Point mutants of a minibinder against a UPF0102 protein

The target is the UPF0102 protein ANI02nite_15510, from Acetobacteraceae.

Target sequence: MQKPTKTQLKQSVARRGERSYRIGLSAEAQAETLLTSEGWEILLRRARTARGEIDLVISREGKLAFVEVKARASLAVAAMSVTSRQQARIMGAAEALLASHPHWRYEEISFDVIVIDGHGRAAHIHDAFRLQ

Starting binder sequence: SKRARLARALRGAQEQLARLRDLRGAAEDPELRQFVYDLIKVAEYLIRESRKAIADPNVTEDDVEGLEGNVRDLAAAVAEYQREHRRIEARRRQ

In silico complex, binder last:
């Protein structure tokens, strides 16, 4: 029985991971898999501060992103679940994390959302909300 | 057929993206603009996924059902915000 090539295995795992991981993995684990596949480094997980919790803090090529993970039956419903109050809490928690990590290097900061449906799809919404 | 259903899902997502772009250009409310931005990103993702599914000889029924449900829920969200926008606009013009 022939073993698949590295490319065939990577392609098969990625396709299976997008669908089967959601059956057997938490929303956070699915988000981490997506982010590492996109080349992000995960700096912190479930980072707690006096001003709230950040699901993931990630870095890539001078960008530092604070990530909220939302899982719902569909991607649109998940996106709509990130309320203004939640955005404010996330921004406050990010401020606390920046203060306690003064050696983090970055050229820009973003607030991202990963939306996950019930069918194994995950979408990374870059720069989903801003201080405005 | 799966292809016909996927083609319908693709057209549905494209229609919603067009409506969202109109809403973004007309919306004055910051919270509405933010949700419209996020839904545009969802719509763009669903268009890409629908095209990938159309090209995929191994597309499954679960794949098709998932895309159909996503586009249906996107359309419902867009319709909700279109009503909200018209209600806000009517009030501000008085």
């Amino acid at each position: 029985m022939q073993k698949p090539t590295k490319t065939q295995l990577k392609q098969s795992v990625a396709r299976r991971g997008e669908r089967s991981y959601r059956i057997g993995l938490s929303a956070e684990a699915q988000a981490e898999t997506l982010l590492t596949s996109e080349g992000w480094e995960i700096l912190l997980r479930r980072a707690r501060t006096a001003r709230g919790e950040i699901d993931l803090v990630i870095s890539r090529e001078g960008k530092l992103a604070f990530v909220e993970v939302k899982a719902r039956a569909s991607l649109a419903v998940a996106a709509m679940s990130v309320t203004s109050r939640q955005q404010a809490r996330i921004m406050g928690a990010a401020e606390a994390l920046l203060a306690s990590h003064p050696h983090w290097r970055y050229e820009e900061i973003s607030f991202d959302v990963i939306v996950i449906d019930g069918h194994g799809r995950a979408a990374h919404i870059h720069d989903a909300f801003r201080l405005q | 057929s799966k292809r016909a259903r996927l083609a319908r899902a693709l057209r549905g997502a494209q229609e919603q993206l067009a409506r969202l772009r109109d809403l973004r250009g007309a919306a004055e409310d910051p919270e509405l603009r933010q949700f419209v931005y996020d839904l545009i990103k969802v719509a763009e993702y669903l268009i890409r996924e629908s095209r990938k599914a159309i090209a995929d000889p191994n597309v499954t029924e679960d794949d098709v059902e998932g895309l159909e449900g996503n586009v249906r829920d996107l359309a419902a969200a867009v319709a909700e915000y279109q009503r909200e926008h018209r209600r806000i606009e009517a009030r501000r013009r008085q």

All structures and binding effects here are model predictions, and experiments might show otherwise.

1. The first mutant, with the starting design as its parent, carries F35M in helix 2 of the binder, where the phenylalanine rests against target M80 and V82. Predicted binding drops sharply, and the mutation is set aside. The methionine still reaches M80 but loses V82, which suggests that a flexible chain covers this hydrophobic patch less well than a broad, rigid ring.

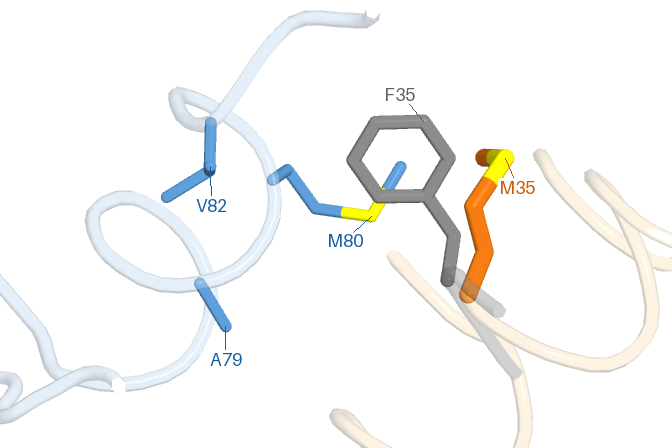
F35M beside target A79, M80 and V82, with the old side chain in gray, the new one in orange and target residues in blue. Here and below, any dashes link polar atoms that lie close in one sampled model; the text goes by what most predictions agree on, which may be fewer bonds.

2. D38E lengthens an acidic side chain in helix 2 that lies against target I125 and A128. The mutation is predicted to weaken binding greatly, so the parent stands. The mutant cannot be placed reliably on the target, leaving its contacts unknown. One possibility is that the extra methylene pushes the negative charge into less favorable surroundings.

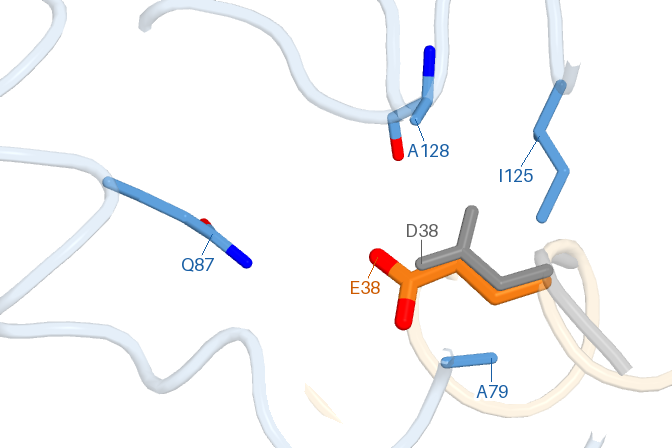
D38E laid onto the parent's pose, with target A79, Q87, I125 and A128.

3. Q34I replaces a helix 2 glutamine that hydrogen-bonds to the backbone of target A128 and touches target F129. With isoleucine swapped in, the design ends up a far weaker predicted binder and is dropped. I34 only grazes target S84, and the binder shifts. Its E49 gains a salt bridge to target R121, but its F35 and Y45 lose target V82 and A122, respectively. A shorter, branched side chain with no polar group probably cannot hold this end of the helix in place.

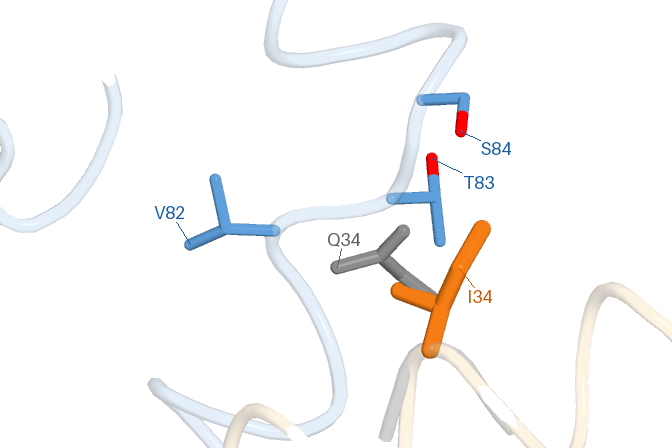
Q34I with the parent laid onto the new pose, showing target V82, T83 and S84.

4. L67D puts a carboxylate in helix 3, where the leucine leans on target R121. Modelled binding suffers badly, and leucine is retained. No dependable bound structure emerges. Although an acid beside an arginine looks attractive, leucine may serve by covering the arginine's aliphatic stem, which the short, helix-weakening aspartate would do poorly.

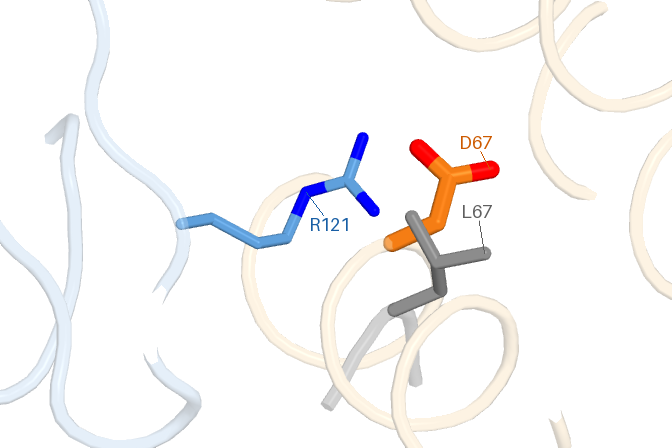
L67D beside target R121.

5. Y45L removes a helix 2 tyrosine that nestles among target L75, R121, A122 and A123 and hydrogen-bonds to the A122 backbone. Binding falls steeply in the model, so the parent is unchanged. The mutant's placement is uncertain, but leucine presumably lacks the reach and flat surface needed to span these residues.

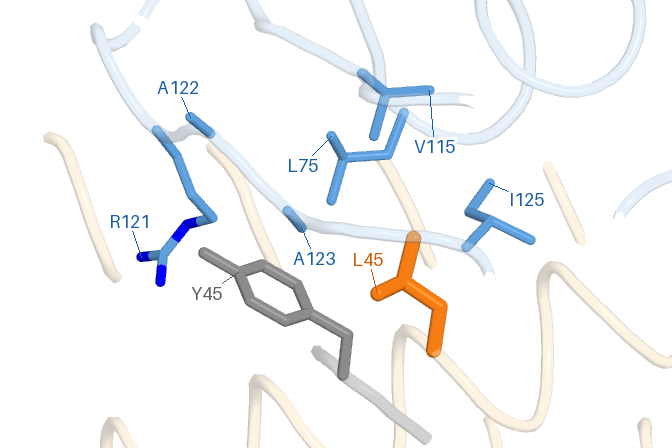
Y45L among target L75, R121, A122 and A123.

6. K41V exchanges a helix 2 lysine, in contact with target I125, for a small branched residue. The mutation is predicted to strengthen binding, and this mutant becomes the parent. V41 keeps the I125 contact, and binder T60 now meets target R16. Meanwhile binder Q34 loses its hydrogen bond to target A128, and binder F35 and A77 part from target V82 and M80, respectively. These mixed changes do not settle the cause, but a compact nonpolar group plausibly suits I125 better than a long charged one.

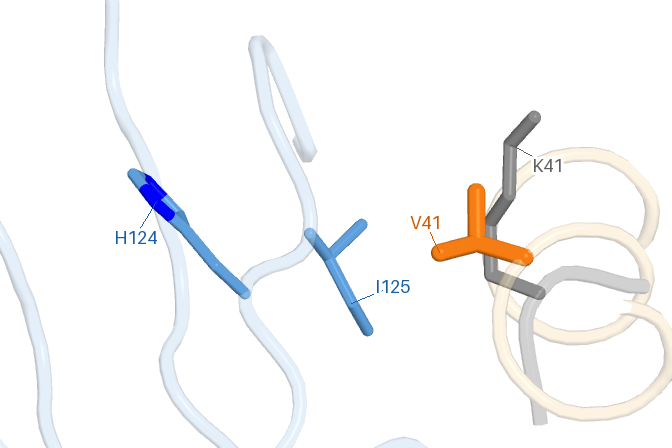
K41V beside target H124 and I125.

7. Y37H, made on the K41V parent, alters a helix 2 residue that hydrogen-bonds to the backbone of target H126. With histidine in place, the design is expected to bind much like the parent, which is kept. H37 makes the same bond, while binder Q34 gains contact with target A128 and binder T60 leaves target R16. Either polar ring seems able to satisfy this stretch of backbone.

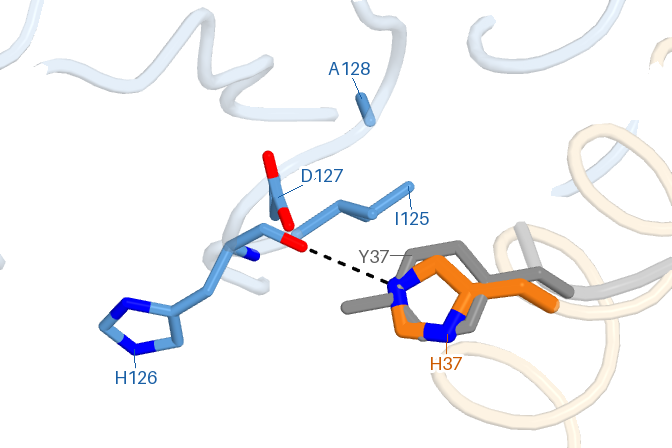
Y37H alongside target I125, H126, D127 and A128.

8. Y45E introduces an acid where the binder's tyrosine covers target L75, R121, A122 and A123. Predicted binding suffers heavily, and the mutant is discarded. Of those partners, E45 retains only A123, and it forms no salt bridge with R121. The binder moves, its Q34 regaining the hydrogen bond to target A128 and its T60 losing target R16. The likely cost is the loss of the ring's broad packing surface.

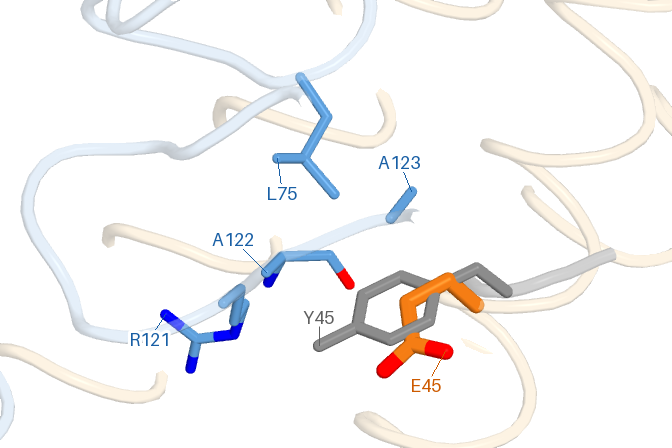
Y45E with target L75, R121, A122 and A123.

9. Y81I changes a helix 3 tyrosine that only brushes target M80. Computed binding drops a long way, so tyrosine stays. I81 makes no lasting contact with the target, and binder Q34, T60 and D62 lose their respective links to target F129, R16 and H119. The small local change hardly explains so large an effect, though the tyrosine may help support the binder's own helices.

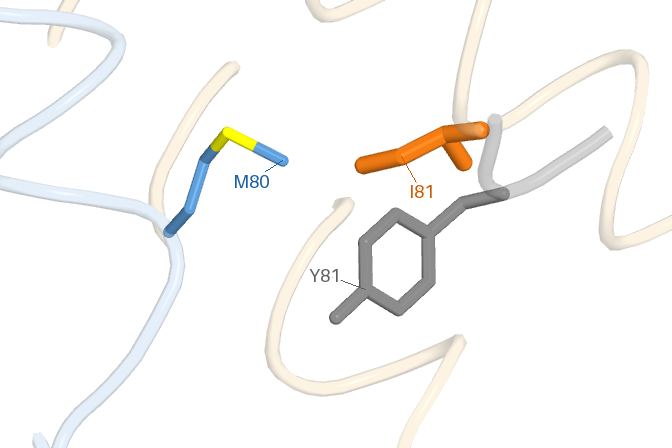
Y81I near target M80.

10. V42L enlarges a helix 2 valine that sits against target L75. The calculation predicts much weaker binding, and the mutation is not kept. L42 touches more of the target, reaching A76 and I125 as well as L75, but binder L39 loses A76 and binder Y45 loses target R121 and A122. The larger side chain appears to act as a wedge, gaining contacts at its neighbors' expense.

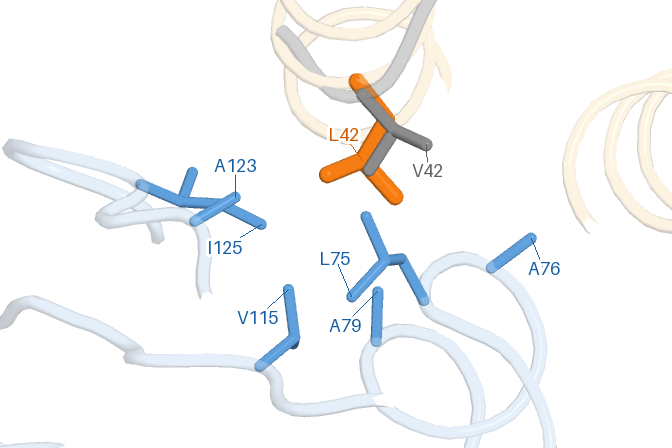
V42L amid target residues including L75, A76 and I125.

11. D73N neutralizes a helix 3 aspartate that hydrogen-bonds to target S74 and lies against both S74 and target V77. Swapping in the amide yields a far weaker binder in the model, and the parent stands. There is no trustworthy pose to inspect. Because S74 directly precedes a target helix, a carboxylate may be favored both as a hydrogen-bond acceptor and as a partner for the partial positive charge at that helix's amino end.

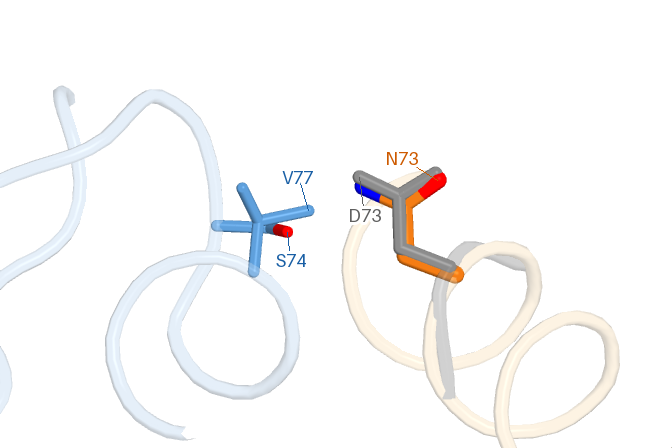
D73N laid onto the parent's pose, with target S74 and V77.

12. Y45Q substitutes a neutral amide for the binder's ring over target L75, R121, A122 and A123. Modelled binding suffers severely, so Y45 remains. Q45 touches A122 and A123 and hydrogen-bonds to the A122 backbone, but misses L75 and R121. Elsewhere the binder gains contacts with target A128 and I125, while losing those with target F129 and R16 and the salt bridge from its D63 to target R19. Together with Y45L and Y45E, this implies that neither hydrophobicity nor hydrogen bonding alone replaces the large aromatic side chain.

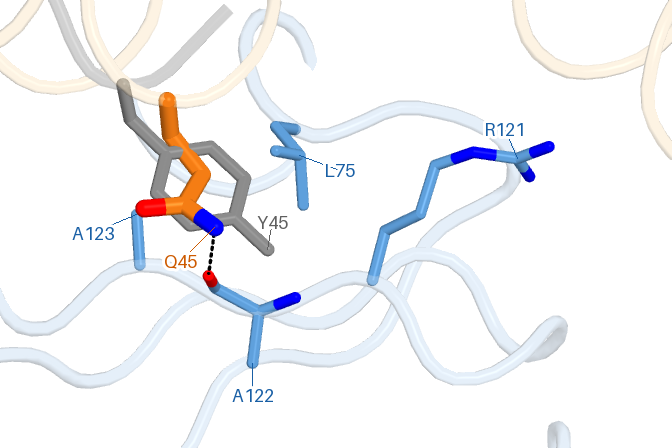
Y45Q with target L75, R121, A122 and A123.

13. D56W places a bulky ring in a binder loop, where the aspartate forms a salt bridge with target R16. Predicted binding falls far below the parent's, and the mutant is dropped. Its bound arrangement is unresolved. Tryptophan cannot preserve the charge pair, and it may also distort the loop.

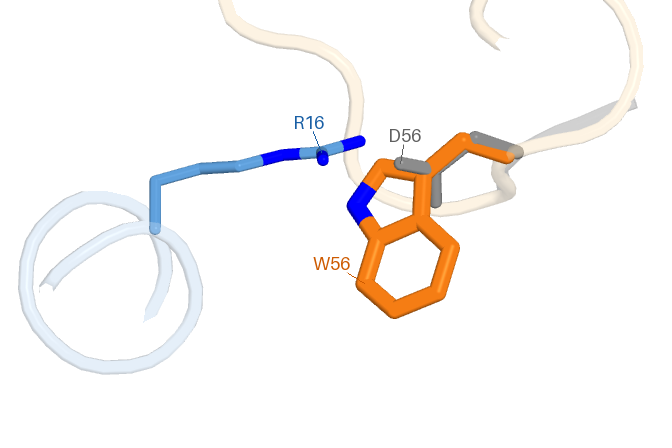
D56W laid onto the parent's pose, with target R16.

14. D73P puts proline into helix 3, in place of the aspartate that bonds to target S74 and touches target V77. The mutation is predicted to weaken binding drastically and is rejected. The model finds no reliable placement. Proline removes the carboxylate, as asparagine does, and probably also disrupts the helix because it lacks a backbone amide hydrogen.

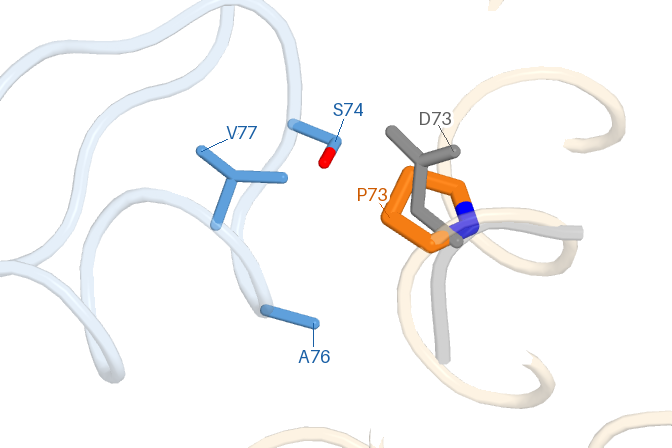
D73P laid onto the parent's pose, with target S74, A76 and V77.

15. D62G deletes a helix 3 side chain that hydrogen-bonds to target H119. With glycine there, the design ends up a much weaker predicted binder, and the parent is retained. G62 scarcely reaches H119, binder D63 loses its salt bridge to target R19, and binder T60 loses target R16, although binder Q34 gains contacts with target A128. Glycine's flexibility may loosen the start of the helix and so unsettle the neighboring interactions.

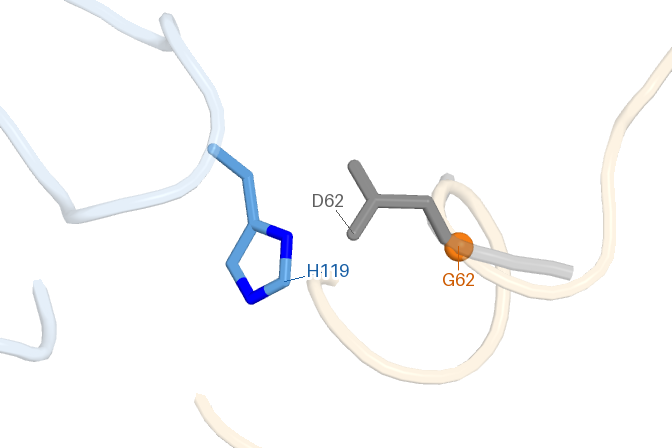
D62G beside target H119.

16. D38R reverses the charge of a helix 2 residue that, in the current parent, touches only target I125. Predicted binding improves, and the mutant, now K41V/D38R, becomes the parent. R38 lies along I125 and target A128 and hydrogen-bonds to the A128 backbone, while binder Y37 and A77 pick up target I125 and M80, respectively. Arginine can donate a hydrogen bond to a backbone carbonyl, as a carboxylate cannot, which may explain the contrast with D38E.

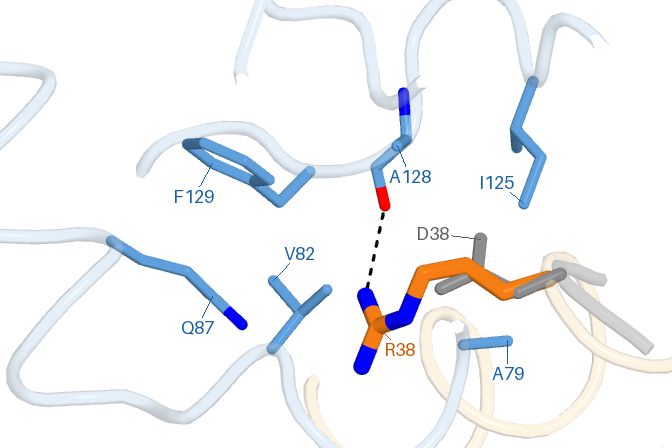
D38R amid target residues including I125, A128 and F129.

17. D62I replaces the binder aspartate that bonds to target H119 with a branched hydrocarbon. Binding holds about steady in the model, and the parent is kept. I62 makes only glancing contact with H119. The hydrogen bond therefore seems dispensable, and the penalty for D62G more likely reflects the absence of a side chain or the added backbone freedom.

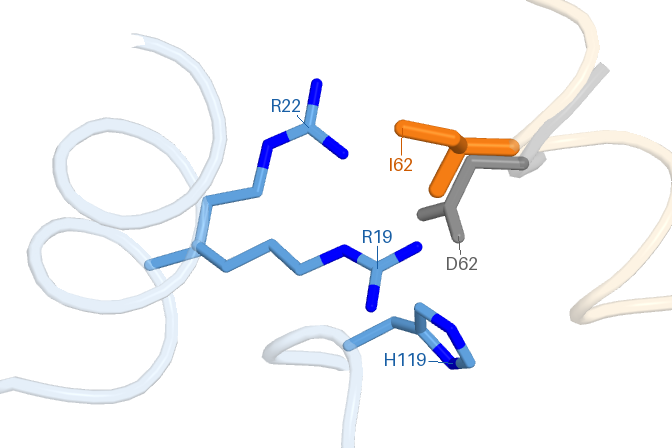
D62I with target R19, R22 and H119.

The best design overall is K41V/D38R, which has a confidently modelled interface and is predicted to bind far better than the starting design.

Final binder sequence: SKRARLARALRGAQEQLARLRDLRGAAEDPELRQFVYRLIVVAEYLIRESRKAIADPNVTEDDVEGLEGNVRDLAAAVAEYQREHRRIEARRRQ

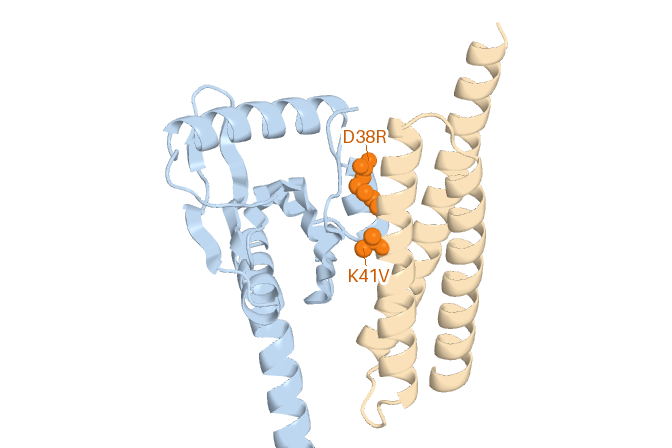
The whole final complex, with the target in pale blue, the binder in pale orange and the side chains of K41V/D38R as orange spheres.

The predictions favor a binder whose helix 2 presents closely fitted nonpolar side chains, edged by groups that bond to the target's backbone. They call for aromatic rings at binder position 35, against target M80, and at position 45, across target L75 and R121 to A123. Valine suits binder positions 41 and 42, facing target I125 and L75. Arginine is preferred at binder position 38, where it reaches the backbone of target A128, and glutamine at 34, beside target F129. Binder position 37 accepts tyrosine or histidine as a partner for the backbone of target H126.

In helix 3 and the preceding loop, the model favors binder D56 for target R16, binder L67 for target R121 and binder D73 for target S74. It also prefers binder Y81 despite its minimal contact, while position 62 tolerates aspartate or isoleucine. The binder changes to avoid, on these predictions, are removing the rings at 35, 45 or 81, placing isoleucine at 34, enlarging 42, introducing glutamate at 38 or aspartate at 67, giving up the acids at 56 or 73, and putting glycine at 62 or proline at 73.